The target was a thermonuclease family protein from Oricola cellulosilytica.

Target sequence: MPVCGSGRRFNCVVDGDTLWVDGEKIRVANIDAPEVRGRCGRESVLAAEATRRLGHLLDRKPISIRALGSDRFGRTLAVVATPDGDVGEALVRQQLAVRWRGRREPASTLCAG

Starting minibinder sequence: MLEEVRRQLSRYLGPKSRFAVRAIFEFEEGGKTLVRVSFVDQDGYKRIIVYDKATGDVELLGKRYLPRRKREEARARMQ

Predicted structure:
């Protein structure tokens, strides 16, 4: 799945925990990925890698989405999987995301060398 | 979820139908669990079906079917 460009968003990856599937904006449940415009260079590098990895995990595979509800921004909060497994768990296992604990991961965790 | 979806599509489209599932959305609406499936049929058209997970009843049949024009073009090529 390609990274989103500036045009119409239908099937593309925004970042490591956000994507568009069939015109619906999806937030991957239970994880927090590094921000693309990160608080430090390391966060930005990890964000780029997480984004590419999510796209790779979804490439040429049927995508299963179990909606859990909407978040405060109107995104569909969902568990996202392929035949190879849960994509959120894959990113956590690859150290490209952390488990969501009800708040954003502190900068000290991502930016400490 | 994918195997169940494939079974349901085969029942709906016919046991000899070929298709490729692209996306499966399972969601709650009006006290029902609905499944929306985006797939590509054997002619390469994108189609959408929505069905009730508990009953298998179709709630919505996608409007992306083979246009008459494309059917006519395919027949012409077979001559």
């Amino acid at each position: 799945m390609p990274v989103c460009g500036s045009g119409r968003r239908f099937n593309c990856v925004v970042d490591g925990d956000t994507l568009w599937v069939d015109g619906e904006k999806i937030r991957v449940a239970n994880i927090d990925a590094p921000e693309v415009r990160g608080r430090c260079g390391r966060e930005s590098v990890l964000a780029a890698e997480a984004t590419r990895r999510l796209g790779h995990l979804l490439d040429r595979k049927p995508i299963s989405i179990r909606a859990l509800g909407s978040d405060r921004f109107g995104r569909t909060l969902a568990v996202v999987a392929t035949p190879d497994g849960d994509v959120g768990e894959a990113l956590v296992r690859q150290q490209l995301a952390v488990r969501w604990r009800g708040r954003r991961e502190p900068a000290s965790t991502l930016c400490a060398g | 979820m994918l195997e169940e979806v494939r079974r349901q599509l085969s029942r709906y489209l016919g046991p000899k139908s070929r298709f490729a599932v692209r996306a499966i959305f399972e969601f709650e609406e009006g006290g029902k669990t609905l499944v929306r499936v985006s797939f590509v049929d054997q002619d390469g058209y994108k189609r959408i079906i929505v069905y009730d997970k508990a009953t298998g009843d179709v709630e919505l049949l996608g409007k992306r079917y083979l246009p008459r024009r494309k059917r006519e073009e395919a027949r012409a090529r077979m001559q």

All structures and binding effects described here were predicted by computation, and none was measured.

The first variant combined L2->F in the binder's first helix with R36->Y in its second strand. L2 had rested against target P62, and R36 had formed a salt bridge with target E24. The variant ranked worse than the starting design. F2 reached further, adding target I63, S64, T82 and P83, but Y36 made no steady contact. The lost charge pair may have outweighed the extra packing.

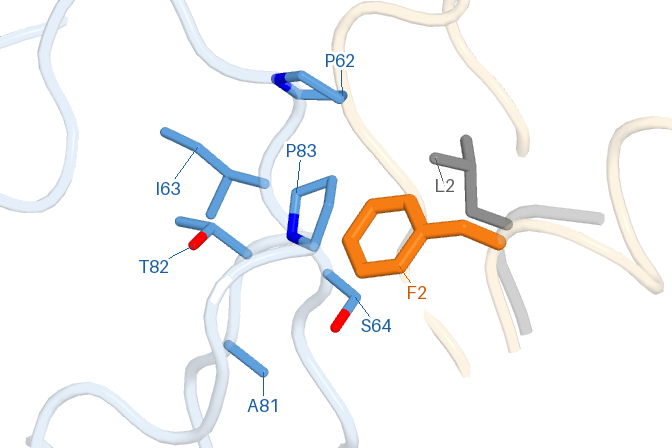
L2->F near target P62, I63, S64 and P83, with the old side chain gray, the new one orange and target residues blue. In every panel, a dashed line is a polar contact in that particular model; the discussion ignores those that don't recur across predictions.

I24->V and F25->R altered the binder's first strand. I24 had made backbone hydrogen bonds with target I63 and I65, while F25 lay against target V21, E24 and I65. This pair ranked far lower than the start. V24 kept the backbone bonds. R25 left V21 but gained a salt bridge to E24 and a hydrogen bond to target T76, which possibly did not repay placing a charge beside nonpolar I65.

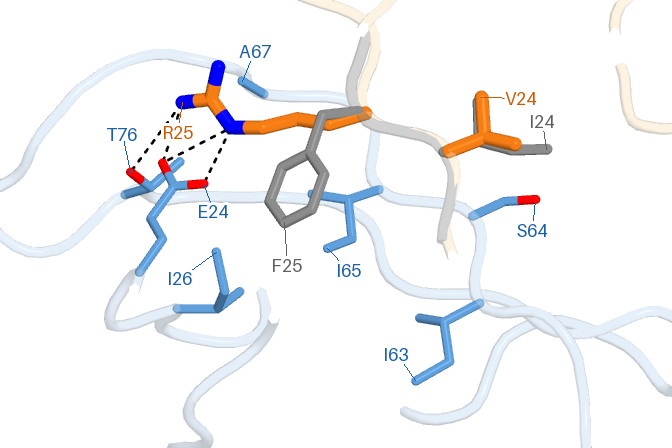
F25->R and I24->V with target E24, I63, I65 and T76.

Next came R22->Q, at a residue whose backbone bonded to target I63, and F25->M, replacing the ring that covered target V21, E24 and I65. The ranking was essentially unchanged. Q22 preserved the bond, M25 still met E24 and I65, and binder K46 gained a salt bridge to target D22. A flexible nonpolar side chain thus seemed an adequate substitute for the ring.

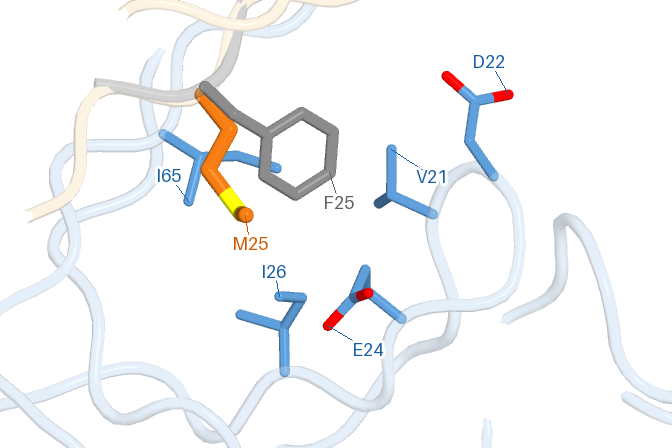
F25->M with target V21, E24 and I65.

F25->R was then paired with E26->Y. Next to the F25 packing site, binder E26 had made backbone bonds to target I65 and A67 and a salt bridge to target R66. The combination was predicted to destabilize the complex greatly. Y26 retained the backbone bonds and lay against R66 without the charge pair, while R25 again bridged to target E24. Two large setbacks now shared R25, implicating it, although it was never tested alone.

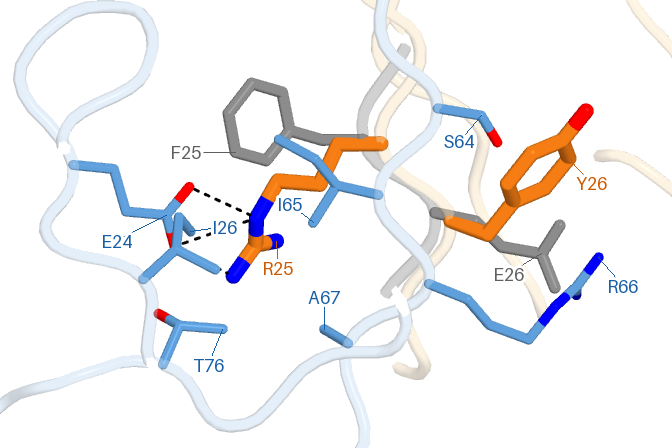
F25->R and E26->Y with target E24, I65, R66 and A67.

In A23->S with F25->I, the alanine had only grazed target V21, D22 and I63, beside the phenylalanine's contacts with V21, E24 and I65. By the score, this variant was inferior to the start. S23 hydrogen-bonded to D22, but I25 touched only I65. Branching close to the backbone may have limited its reach, or the serine may have suited a partly nonpolar site poorly.

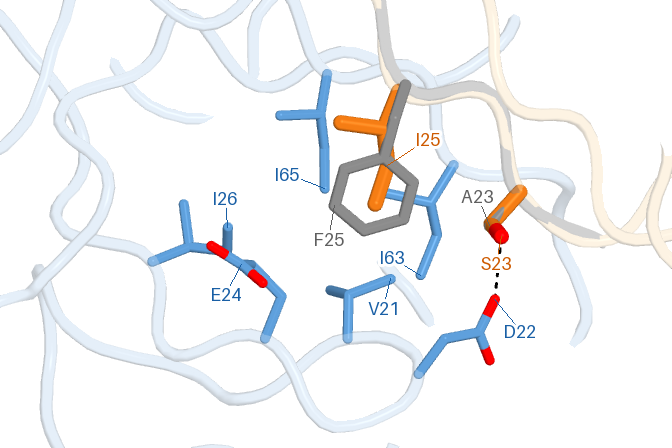
F25->I and A23->S with target V21, D22, E24 and I65.

The following changes were M1->N and I24->Y. M1 had lightly brushed target S64 and R66, and I24 had paired through its backbone with target I63 and I65. The variant ranked about level with the start. N1 had no steady contact, whereas Y24 kept the pairing and both leaned on and hydrogen-bonded to S64. Position 24 apparently had room for a ring, though a gain there could have masked a loss at position 1.

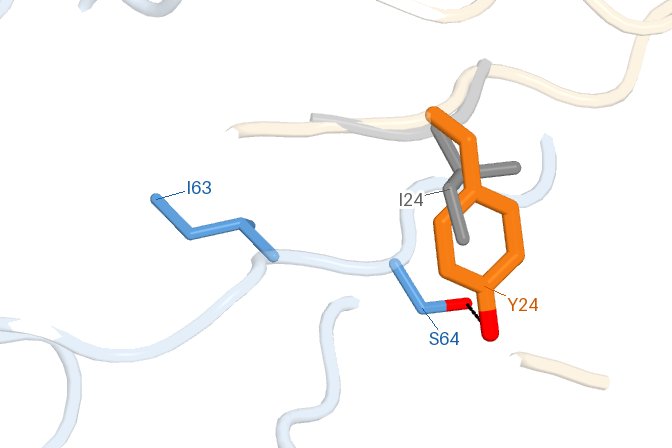
I24->Y with target I63 and S64.

R22->P and A23->M replaced the binder residue backbone-bonded to target I63 and the small neighbor that skimmed target V21, D22 and I63. The result ranked much worse than the start. P22 retained the bond and M23 pressed against V21 and D22, while binder F25 exchanged its V21 contact for target A67. Proline may have strained the strand, or methionine may have crowded its neighbor.

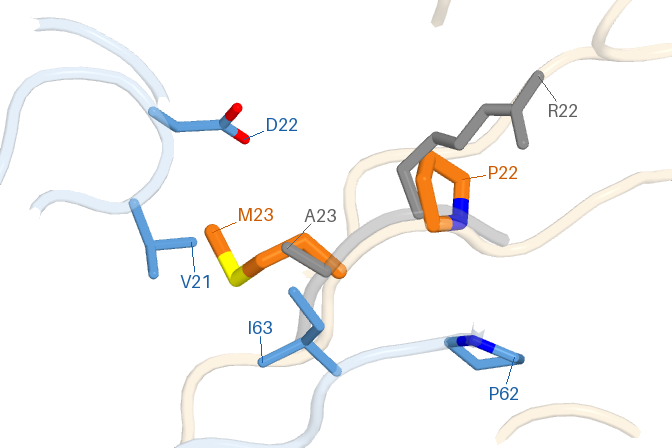
A23->M and R22->P with target V21, D22, P62 and I63.

Another variant carried R22->L and F25->L, again changing the backbone partner of target I63 and the ring over target V21, E24 and I65. It ranked higher than the start and became the running best. L22 kept the bond, and L25 sat against E24 and I65. Binder K46 bridged to target D22, as it also had in variants that brought no gain. Leucine may have fitted site 25 more comfortably, but the contacts did not show which change helped.

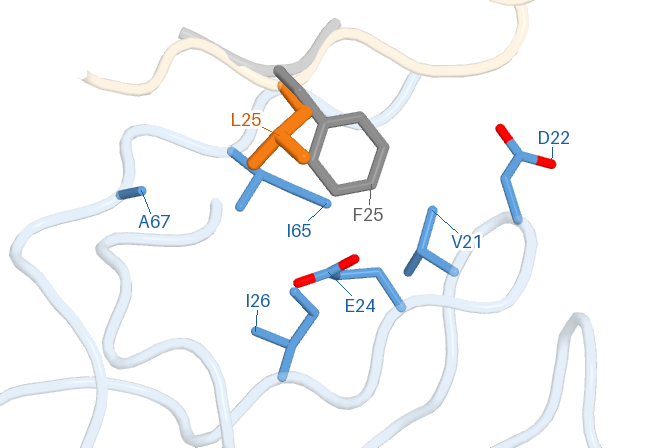
F25->L with target V21, E24 and I65.

On this new background, L25->E was combined with R36->K. L25 had contacted target E24 and I65, while R36 now only brushed target V21, D22 and E24. The variant was far inferior by the score, and no reliable bound arrangement was predicted. Glutamate would have put a negative charge beside target E24 and removed nonpolar cover from I65, a plausible cause, though the lysine could have contributed.

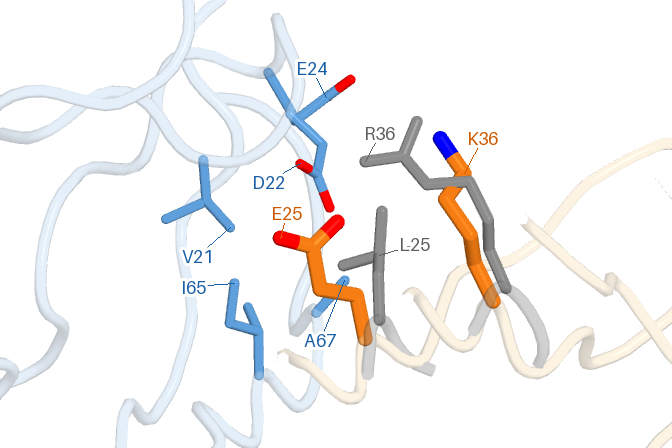
L25->E and R36->K laid onto the earlier design's pose, with target V21, D22, E24 and I65.

L22->K changed the residue backbone-bonded to target I63, and A76->R changed a site in the binder's second helix with no steady target contact. Together they ranked on a par with the running best. K22 kept the bond, R76 found no lasting partner, and binder L25 lost touch with target E24. This tolerance suggested that position 22 contributed mainly through its backbone.

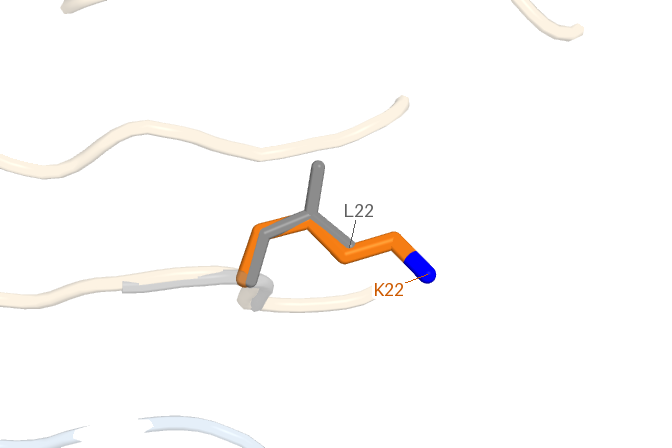
L22->K, with no target residue close enough to be drawn.

A23->K was tested with R64->I in the binder's fourth strand. A23 had made slight contact with target V21, D22 and I63, and binder R64 had rested on target F10. The pair ranked far below the running best. K23 lay against V21, D22 and I63 and formed a salt bridge with D22, while binder I64 had no steady contact. As with methionine, a long side chain at 23 may have crowded the interface, although losing F10 was another possible cause.

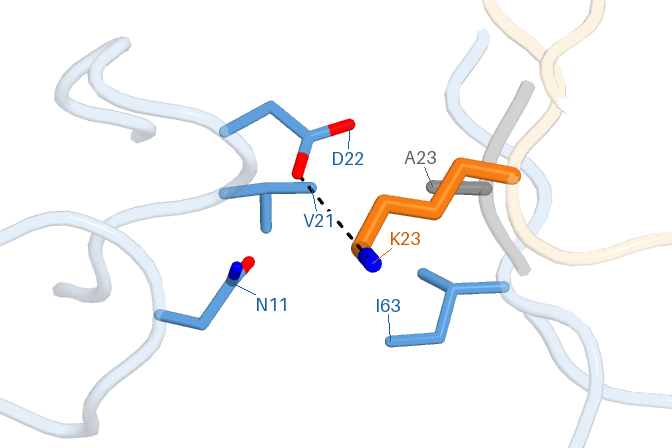
A23->K with target N11, V21, D22 and I63.

The next pair was M1->L and E26->P. In the running best, M1 lay along target S64 and R66, and E26 made backbone bonds with target I65 and A67. A large destabilization of the complex was predicted, and the binder could not be placed with confidence. Proline lacks the backbone amide hydrogen, so it probably disrupted the strand pairing; the effect of L1 could not be separated.

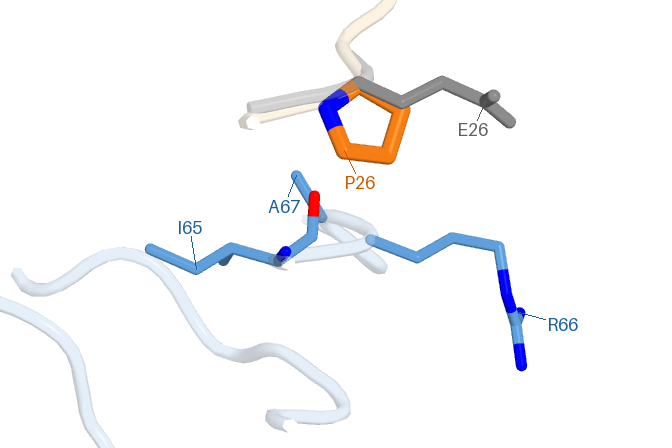
E26->P laid onto the earlier design's pose, with target I65, R66 and A67.

V5->A in the binder's first helix and Q42->E in a loop changed residues that had no steady contact with the target. This variant was superior by the score and replaced the running best. Neither new residue engaged the target. Elsewhere, binder R36 hydrogen-bonded to the backbone of target V21, binder R77 settled against target R60, and binder K53 approached the like-charged target R66. The benefit was presumably indirect, and these contacts did not establish its origin.

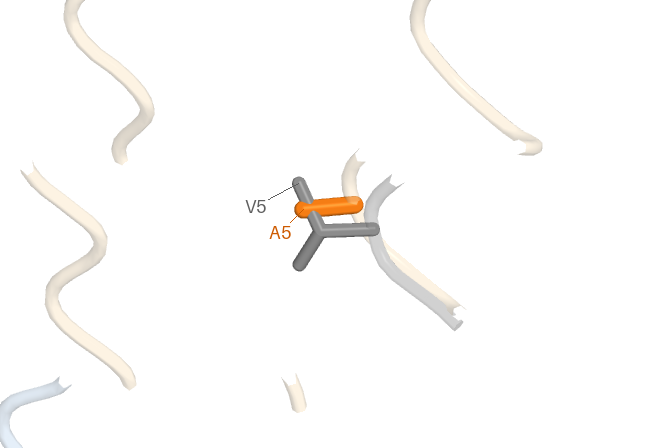
V5->A, with no target residue near enough to be shown.

With those changes retained, I24->R was combined with K46->Q. I24 had backbone-bonded to target I63 and I65, and K46, in the binder's third strand, had formed a salt bridge with target D22. The variant ranked far worse than the running best. R24 preserved the pairing, but Q46 made no steady contact. Binder M1 lost target I65 and R66, and binder V21 lost target P62. Either the missing salt bridge or a new positive charge near target R66 could have been responsible.

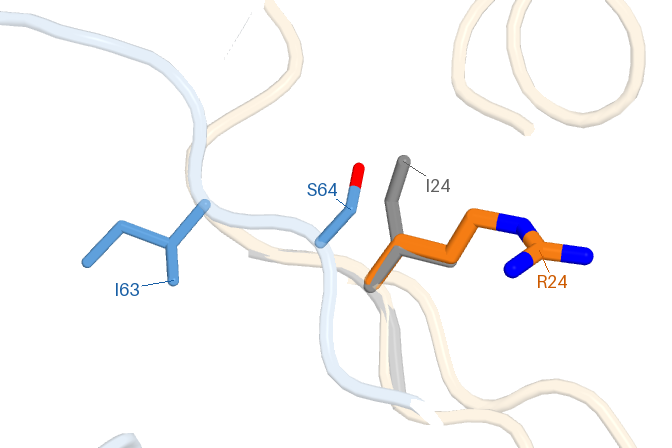
I24->R with target I63 and S64.

L22->I and R77->D replaced the backbone partner of target I63 and a residue of the second helix that lay against target R60 and K61. The pair ranked lower than the running best. I22 kept its bond, but D77 made no steady contact despite its complementary charge, perhaps because it was too short. Binder R36 also lost its hydrogen bonds to the backbone of target V21 and D22.

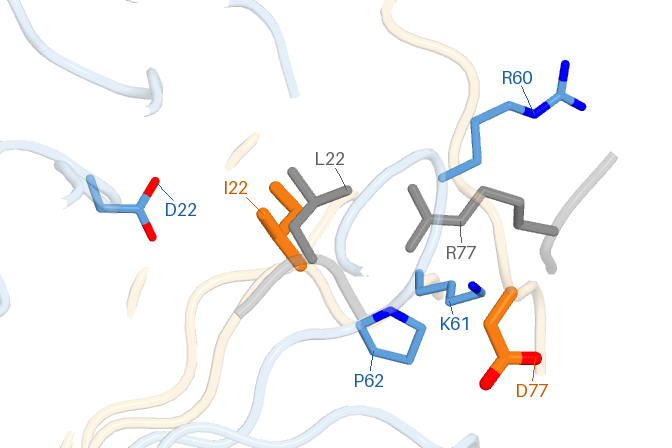
L22->I and R77->D with target R60, K61 and P62.

Binder V21, which touched target P62, and L25, which touched target E24 and I65, were changed by V21->I and L25->Y. The variant was predicted to destabilize the complex relative to the running best. I21 still met P62, and Y25 added contacts with target A67 and T76, including a hydrogen bond to the latter. Binder R36 again lost its bonds to the target backbone, suggesting that the added bulk had shifted the interface.

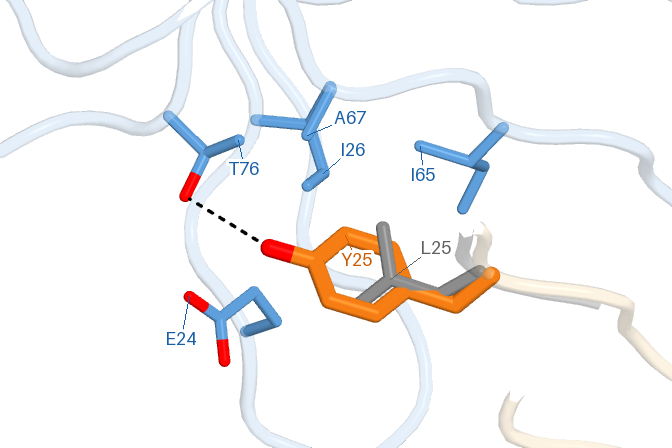
L25->Y with target E24, I65, A67 and T76.

The best design overall carried R22->L, F25->L, V5->A and Q42->E. It ranked far better than the start, and its interface was predicted with confidence.

Final sequence: MLEEARRQLSRYLGPKSRFAVLAILEFEEGGKTLVRVSFVDEDGYKRIIVYDKATGDVELLGKRYLPRRKREEARARMQ

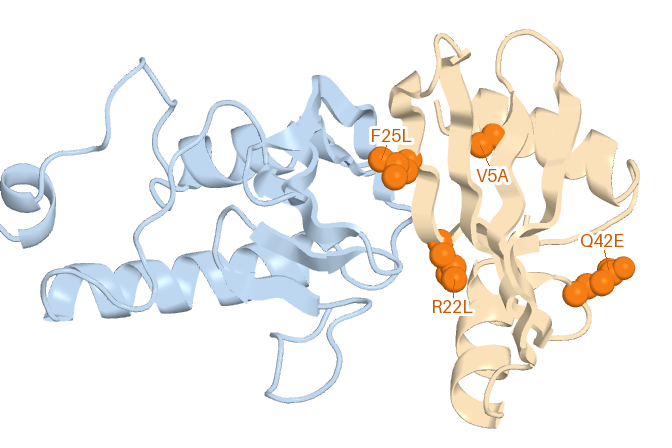
The whole final complex, with the target pale blue, the binder pale orange and side chains that differ from the start as orange spheres.

Overall, the predictions favored a binder strand whose positions 22, 24 and 26 paired through the backbone with target I63, I65 and A67. Position 22 tolerated leucine, lysine, glutamine or arginine, and position 24 accepted isoleucine or tyrosine. Between them, a small alanine was preferred at 23. Position 25 did best with a nonpolar side chain, notably leucine, against target E24 and I65, and glutamate at 26 complemented target R66.

Around this strand, the favored design used binder R36, S38 and K46 to engage target D22 through hydrogen bonds and a salt bridge. Nonpolar L2 and V21 covered target P62, M1 lay along target S64 to R66, and the long R77 side chain reached target R60 and K61. Because changes came in pairs, individual effects remained inferences. The predictions nevertheless argued against proline in the pairing strand, a long side chain at 23, either charge at 25, and removal of binder K46, R64 or R77. Additional contacts alone did not reliably improve the ranking.